The target is arginine succinyltransferase from Gammaproteobacteria.

Target sequence: MRAIRKSRLVEVAEGQPAQGDFPACLVANENYHHFRVVLARTDPATERLILTAAQLDALKCHAGDRVRLVRLCAEEKTA

Starting minibinder: SSIMDKLLDVAKKFVEEVIKENGEEPPTFIEVTPSDDIDDDGDELYTFRFHLANGSTISFEARIPADE

Folding the sequences together gives this model.
């Protein structure tokens, strides 16, 4: 069994995310009046989160902003 | 802030539930806005809008305890 990891703040950059078998993560802005979350497949330990222009627009964020990143744990479970 | 963690936790739990029920169709975008209406108990109400990959949208209100 694995404990649920807490969210952490990461700086975001605009680009095309690397291809690969990355886990699904939720990415949230820091605006509680307009709290927005997108799904992104990325390395949960990344120091700089690469998001597409569409994802940044959905979050109402720009490159250089900080966002919260949390990994979805329920997706992967072995018997 | 603890409120942001609570909002994200609600969203995370719902996405995890959707993945289990819909298989590989998680929401791509989630929008959370405070409701204009406040619960009589003083808890903050937030409207969660989940945009699913198939184009559907699911909305619900969640009461978020303000006091921790």
């Amino acid at each position: 069994m694995r404990a649920i990891r807490k969210s952490r703040l990461v700086e975001v950059a605009e680009g095309q995310p690397a291809q690969g078998d990355f886990p699904a993560c939720l990415v949230a802005n820091e605006n509680y009046h307009h709290f927005r979350v997108v799904l992104a497949r990325t390395d949960p330990a990344t120091e700089r989160l690469i998001l597409t222009a569409a994802q940044l627009d959905a979050l109402k964020c720009h490159a250089g902003d900080r966002v919260r990143l949390v990994r979805l744990c329920a997706e992967e479970k072995t018997a | 802030s603890s409120i942001m963690d609570k909002l994200l936790d609600v969203a995370k739990k719902f996405v995890e539930e959707v993945i289990k029920e819909n298989g590989e169709e998680p929401p791509t975008f989630i929008e959370v806005t405070p409701s204009d209406d406040i619960d009589d108990d003083g808890d903050e109400l937030y409207t969660f809008r989940f945009h699913l990959a198939n184009g559907s949208t699911i909305s619900f209100e969640a009461r978020i305890p303000a006091d921790e």

Every structure and outcome here is a computed prediction, not a measurement.

Q: The first round makes Met4→Phe + Pro27→Ile in the binder. Met4, in helix 1, rests against target Glu30, Tyr32 and Phe35, while loop residue Pro27 grazes target Leu39. Is the variant expected to keep, gain or lose binding?

A: It is predicted to gain binding, and both mutations carry forward. Phe4 adds target Asn31 and Arg68, and Ile27 settles against Leu39, although binder Pro26 and Thr28 lose hold of that residue. Either new side chain may help by covering more surface.

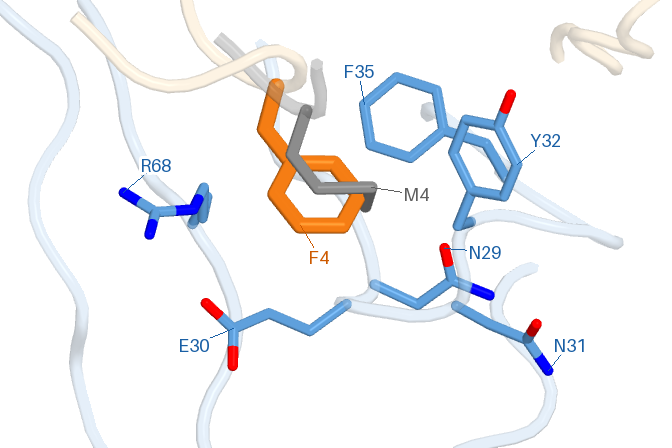
Met4→Phe, with the old side chain gray, the new one orange, and target residues including Glu30, Tyr32, Phe35 and Arg68 blue. These views use one predicted model apiece and draw its polar contacts as dashes; the text follows the consensus of the predictions, so the two can differ.

Q: Ile58→Val + Asp67→Ser alters strand 3 and a loop, at positions with no lasting target contact. Would it improve on the best design so far?

A: No, the predicted change is lateral, and it is dropped. Neither replacement engages the target, which probably explains why.

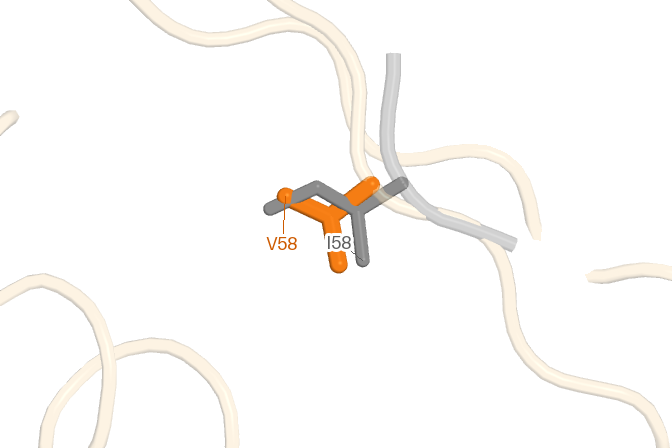
Ile58→Val, with no target residue near enough to draw.

Q: Ile30→Met + Pro34→Trp changes strand 1, where Ile30 touches target Val37 and shares a backbone hydrogen bond with it, and Pro34 meets target Tyr32. Is the target predicted to be held more firmly?

A: No, less firmly. Met30 keeps the Val37 contacts, but Trp34 only brushes target His33, and binder Leu8 loses Val37. The longer or bulkier side chains may disturb the fit.

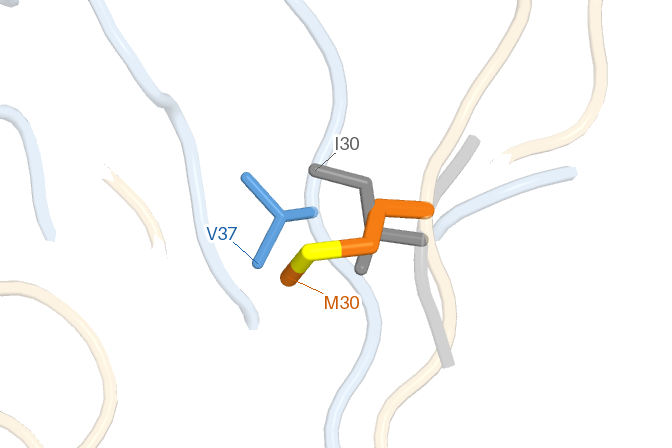
Ile30→Met beside target Val37.

Q: Next comes Lys12→Met + Tyr46→His. Helix residue Lys12 touches target Val70 and Leu72 and hydrogen-bonds to the Arg71 backbone. Tyr46, in strand 2, contacts and hydrogen-bonds to target Tyr32. Is this a downgrade?

A: No, it is a predicted upgrade, and both mutations stay. Met12 trades the hydrogen bond for contact with target Arg5, while His46 preserves both Tyr32 interactions. Removing a charge beside Val70 and Leu72 may help, but the two effects cannot be separated.

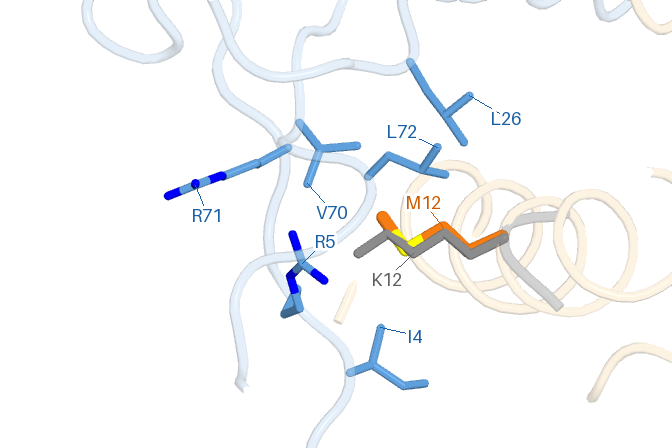
Lys12→Met among target Arg5, Leu26, Val70 and Leu72.

Q: Leu8→Tyr + Pro34→Ala replaces a helix leucine nestled among target Leu26, Ala28, Phe35 and Val37, and a proline touching target Tyr32 and His33. Should we expect binding to hold, rise or fall?

A: It is predicted to fall sharply. Tyr8 meets target Ser7, Ala28 and Arg68, leaving most of the hydrophobic patch, and Ala34 hardly reaches His33. Binder Asp5 also loses its bonds to Ser7 and Arg68. Tyrosine is probably too large and polar for this site.

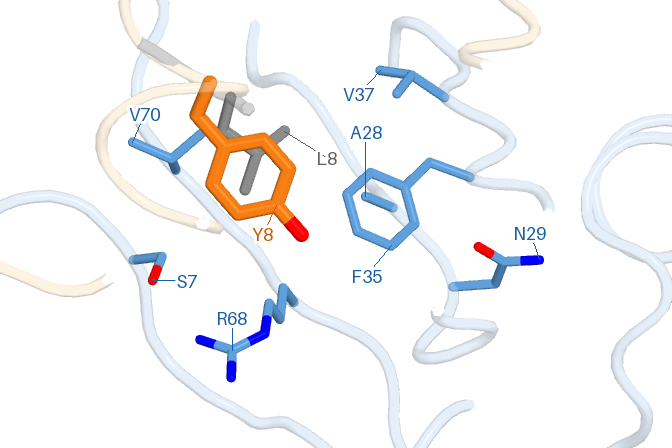
Leu8→Tyr with target Ser7, Ala28, Phe35, Val37 and Arg68.

Q: Phe4→Leu + Met12→Ala shrinks two helix residues. Phe4 touches target Glu30, Tyr32, Phe35 and Arg68, and Met12 touches target Arg5, Val70 and Leu72. Would the swap be an improvement?

A: No, it is modelled as a sideways step and is not kept. Leu4 retains the same partners, suggesting that a ring is not essential. Ala12 keeps only Arg5, but a new salt bridge from binder Asp9 to that arginine may compensate.

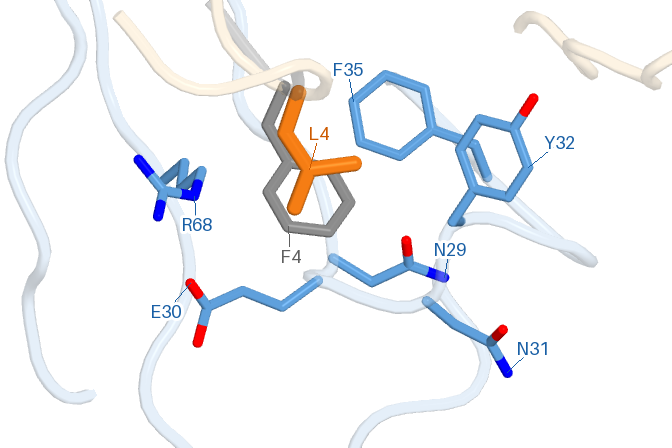
Phe4→Leu with target Glu30, Tyr32, Phe35 and Arg68.

Q: In Leu7→Ile + Asn54→Ser, the helix leucine lies against target Phe35, while the loop asparagine has no steady partner. Does the predicted grip become firmer?

A: No, it stays about as firm, and the best design so far stands. Ile7 adds target Tyr32, while binder Asp5 loses its salt bridge to target Arg68. A similar hydrophobic side chain seems acceptable here.

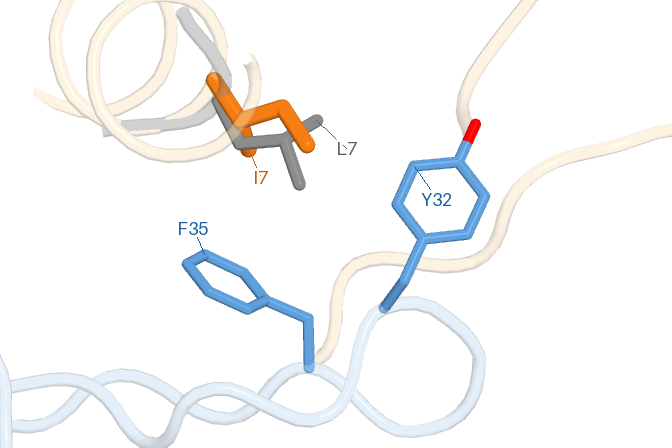
Leu7→Ile beside target Tyr32 and Phe35.

Q: Leu8→His + His46→Ile changes the leucine among target Leu26, Ala28, Phe35 and Val37, and the histidine hydrogen-bonded to target Tyr32. Should it count as a downgrade?

A: Yes, a large predicted downgrade. His8 touches only target Val70, and Ile46 has no stable contact. Losing hydrophobic packing and losing the Tyr32 bond could both contribute.

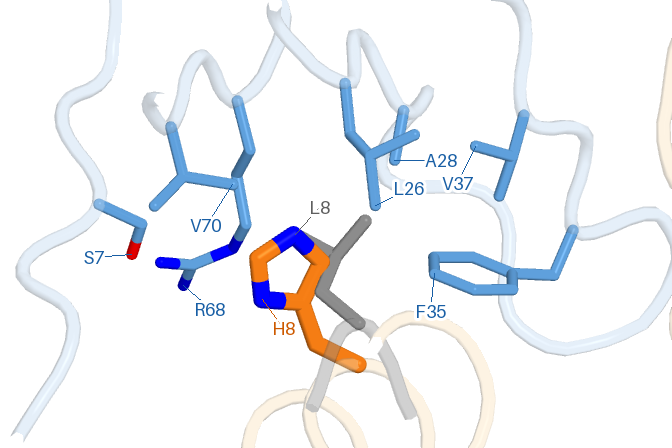
Leu8→His among target Leu26, Ala28, Phe35, Val37 and Val70.

Q: Glu31→Asp + His46→Thr replaces a strand 1 glutamate that skims target Phe35 and Arg36, along with the histidine on target Tyr32. Is binding expected to be kept, gained or lost?

A: A loss is predicted. Asp31 forms a salt bridge with Arg36, but Thr46 leaves Tyr32, and binder Asp5 loses its bridge to target Arg68. Those losses may outweigh the new charge pair.

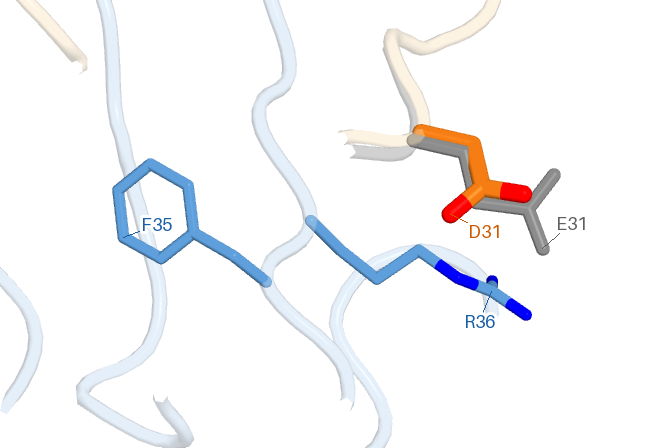
Glu31→Asp beside target Phe35 and Arg36.

Q: Ile3→Trp + Phe29→Trp enlarges a helix residue touching target Tyr32 and a strand 1 residue touching target Arg36 and Ala58. Would adopting it improve the design?

A: No, it is a predicted setback. Trp3 adds target Glu30, Asn31 and Phe35, and Trp29 adds target Val38. However, binder Phe4 loses Tyr32, and binder Asp5 loses its Lys6 and Ser7 backbone contacts on the target. The added bulk may displace useful interactions.

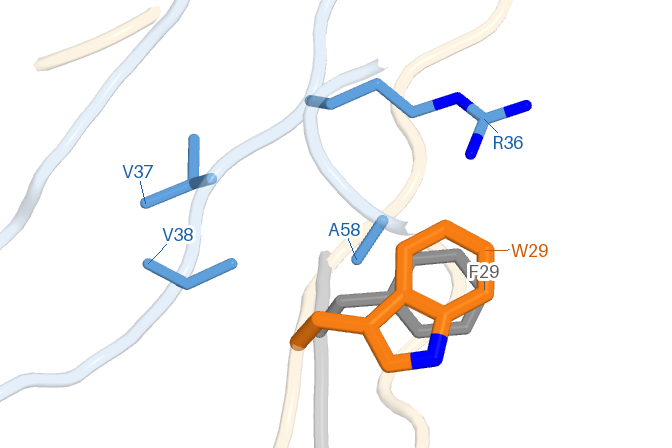
Phe29→Trp with target Arg36, Val37, Val38 and Ala58.

Q: Leu8→Lys + Asp9→Ala changes helix neighbours, one in the target's hydrophobic patch around Leu26 and Phe35, the other against target Ile4. Is the modelled hold any firmer?

A: No, it is predicted to be much weaker. Lys8 hydrogen-bonds to target Ser7 and touches Ala28 and Val70, Ala9 loses contact, and binder Asp5 again sheds its salt bridge. A charged side chain probably suits this patch poorly.

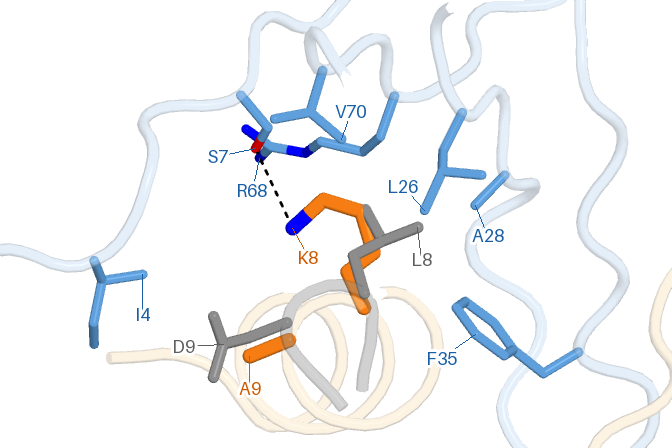
Leu8→Lys + Asp9→Ala with target Ile4, Ser7, Leu26, Ala28, Phe35 and Val70.

Q: In Glu31→Lys + Ala66→Met, the glutamate only skims target Phe35 and Arg36, and the loop alanine has no steady contact. Is this variant a downgrade?

A: No, it is a computed upgrade and becomes the best design so far. Met66 reaches target Tyr32, although binder Glu44 loses its hydrogen bond there. Lys31 sits near the like-charged Arg36, which does not explain a gain. The methionine contact may be responsible, but it is not tested alone.

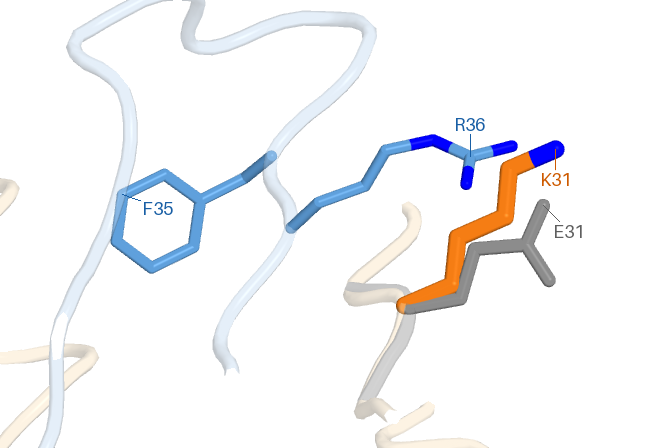
Glu31→Lys beside target Phe35 and Arg36.

Q: Leu7→Ala + Phe29→Pro replaces a leucine now touching target Tyr32 and Phe35, and a ring against target Ala58. Is binding expected to hold, rise or fall?

A: A steep fall is predicted. Ala7 keeps only Phe35. Pro29 still meets Ala58, but binder Ile27 and Ile30 lose their packing with target Leu39 and Val37. Proline may distort the strand, while alanine covers less surface.

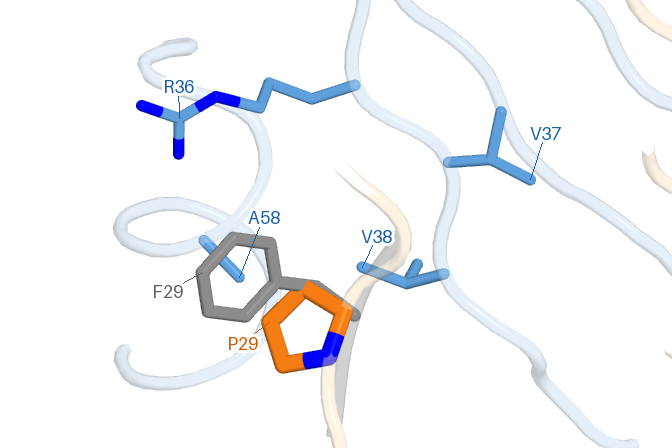
Phe29→Pro with target Arg36, Val37, Val38 and Ala58.

Q: Ile30→Ser + Met66→Leu alters the strand residue paired with target Val37 and the loop residue on target Tyr32. Would this swap be an improvement?

A: No, it is a major predicted setback. Ser30 loses both the packing and the backbone bond with Val37, and Leu66 scarcely reaches Tyr32. Small, polar serine probably anchors the strand poorly, though either mutation could contribute.

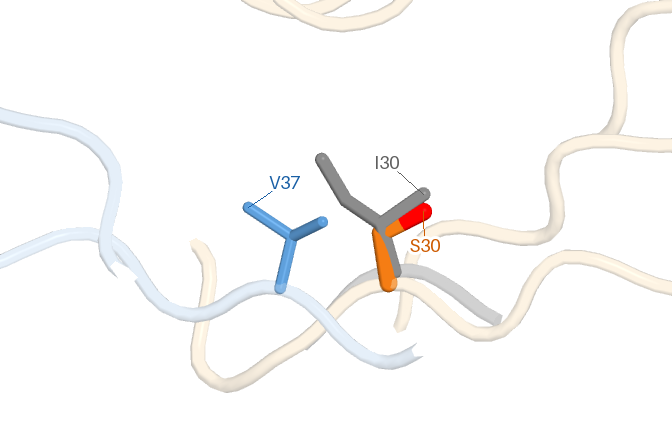
Ile30→Ser beside target Val37.

Q: Thr28→Leu + Asn54→Ser changes a strand 1 residue that grazes target Val38 and a loop residue with no steady partner. Is the target expected to be bound more firmly?

A: No, about as firmly, and neither mutation is kept. Leu28 still only grazes Val38 and Ser54 stays uninvolved, so both positions appear peripheral.

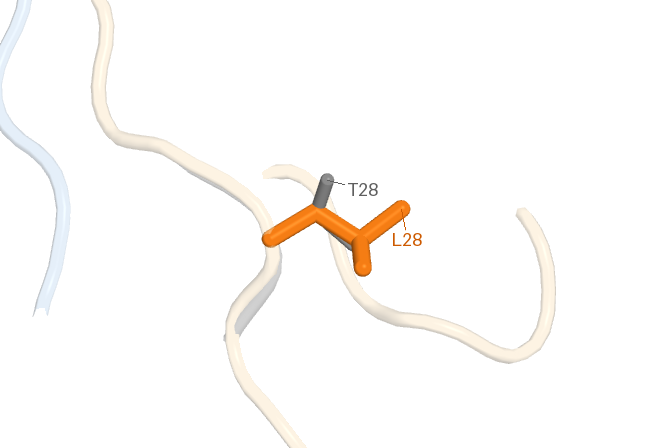
Thr28→Leu, with no target residue near enough to draw.

Q: Ala11→Val + Met12→Ala changes the helix where Ala11 brushes target Leu26 and Met12 meets target Arg5, Leu26, Val70 and Leu72. Is it a downgrade?

A: No, the prediction is essentially level, and the best design so far remains. Val11 engages target Leu26 and Val37, while Ala12 makes only faint contact. Packing gained at one position may offset that lost at the other.

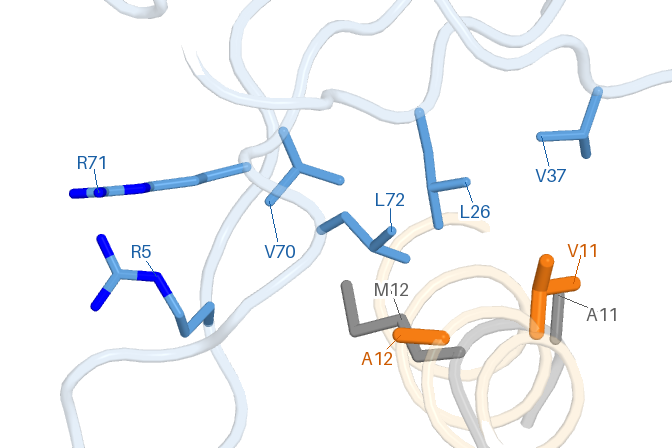
Ala11→Val + Met12→Ala with target Arg5, Leu26, Val37, Val70 and Leu72.

Q: Ile3→Tyr + Asp5→Asn replaces the isoleucine on target Tyr32 and a helix aspartate that touches target Lys6, hydrogen-bonds to Ser7 and pairs with Arg68. Is the variant expected to keep, gain or lose binding?

A: It is predicted to lose a great deal. Tyr3 still meets Tyr32, but Asn5 retains only a hydrogen bond to Ser7. Losing the negative charge is a plausible cause, though tyrosine's bulk may also matter.

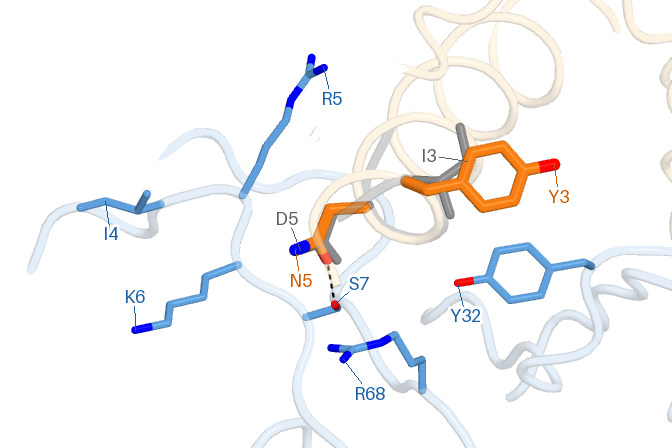
Ile3→Tyr + Asp5→Asn with target Lys6, Ser7, Tyr32 and Arg68.

The best design overall carries Met4→Phe + Lys12→Met + Pro27→Ile + Glu31→Lys + Tyr46→His + Ala66→Met. It is predicted to be far better than the start, with a confidently modelled interface.

Final sequence: SSIFDKLLDVAMKFVEEVIKENGEEPITFIKVTPSDDIDDDGDELHTFRFHLANGSTISFEARIPMDE

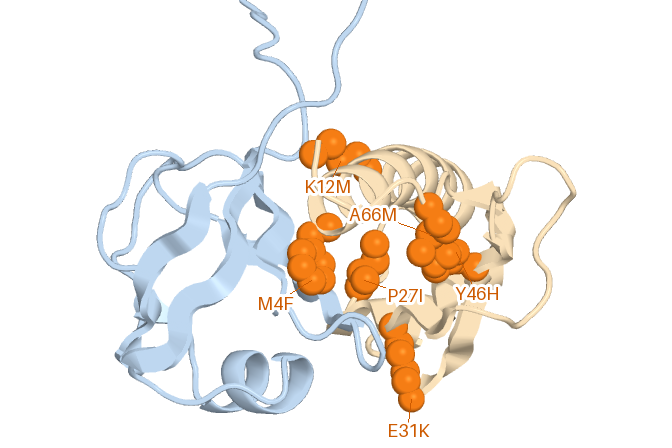
The final complex, with the target pale blue, the binder pale orange and side chains that differ from the start as orange spheres.

The predictions favor a binder that lays a hydrophobic helix face on this target. Leu8 appears central, covering target Leu26, Ala28, Phe35, Val37 and Val70. Around it, the binder does well with Phe or Leu at position 4, Leu or Ile at 7, and Asp5 to engage target Ser7 and Arg68. Met12 covers target Val70 and Leu72, though alanine is tolerated there alongside other changes.

They also favor a strand in which binder Ile30 and Val32 pair, backbone to backbone, with target Val37 and Phe35, while nearby binder Ile27 covers target Leu39. Target Tyr32 is best surrounded by nonpolar binder residues such as Ile3, Pro34 and Met66, plus a hydrogen-bonding ring at position 46.

Because the mutations come in pairs, what to avoid is an inference. The predictions disfavor polar, charged or bulky replacements for binder Leu8, neutralizing Asp5, large rings at position 3, Pro or Trp at 29, Ser or Met at 30, and Ile or Thr at 46. An extra contact or salt bridge seems to be worth little when it costs the interactions that hold the helix and strand in place.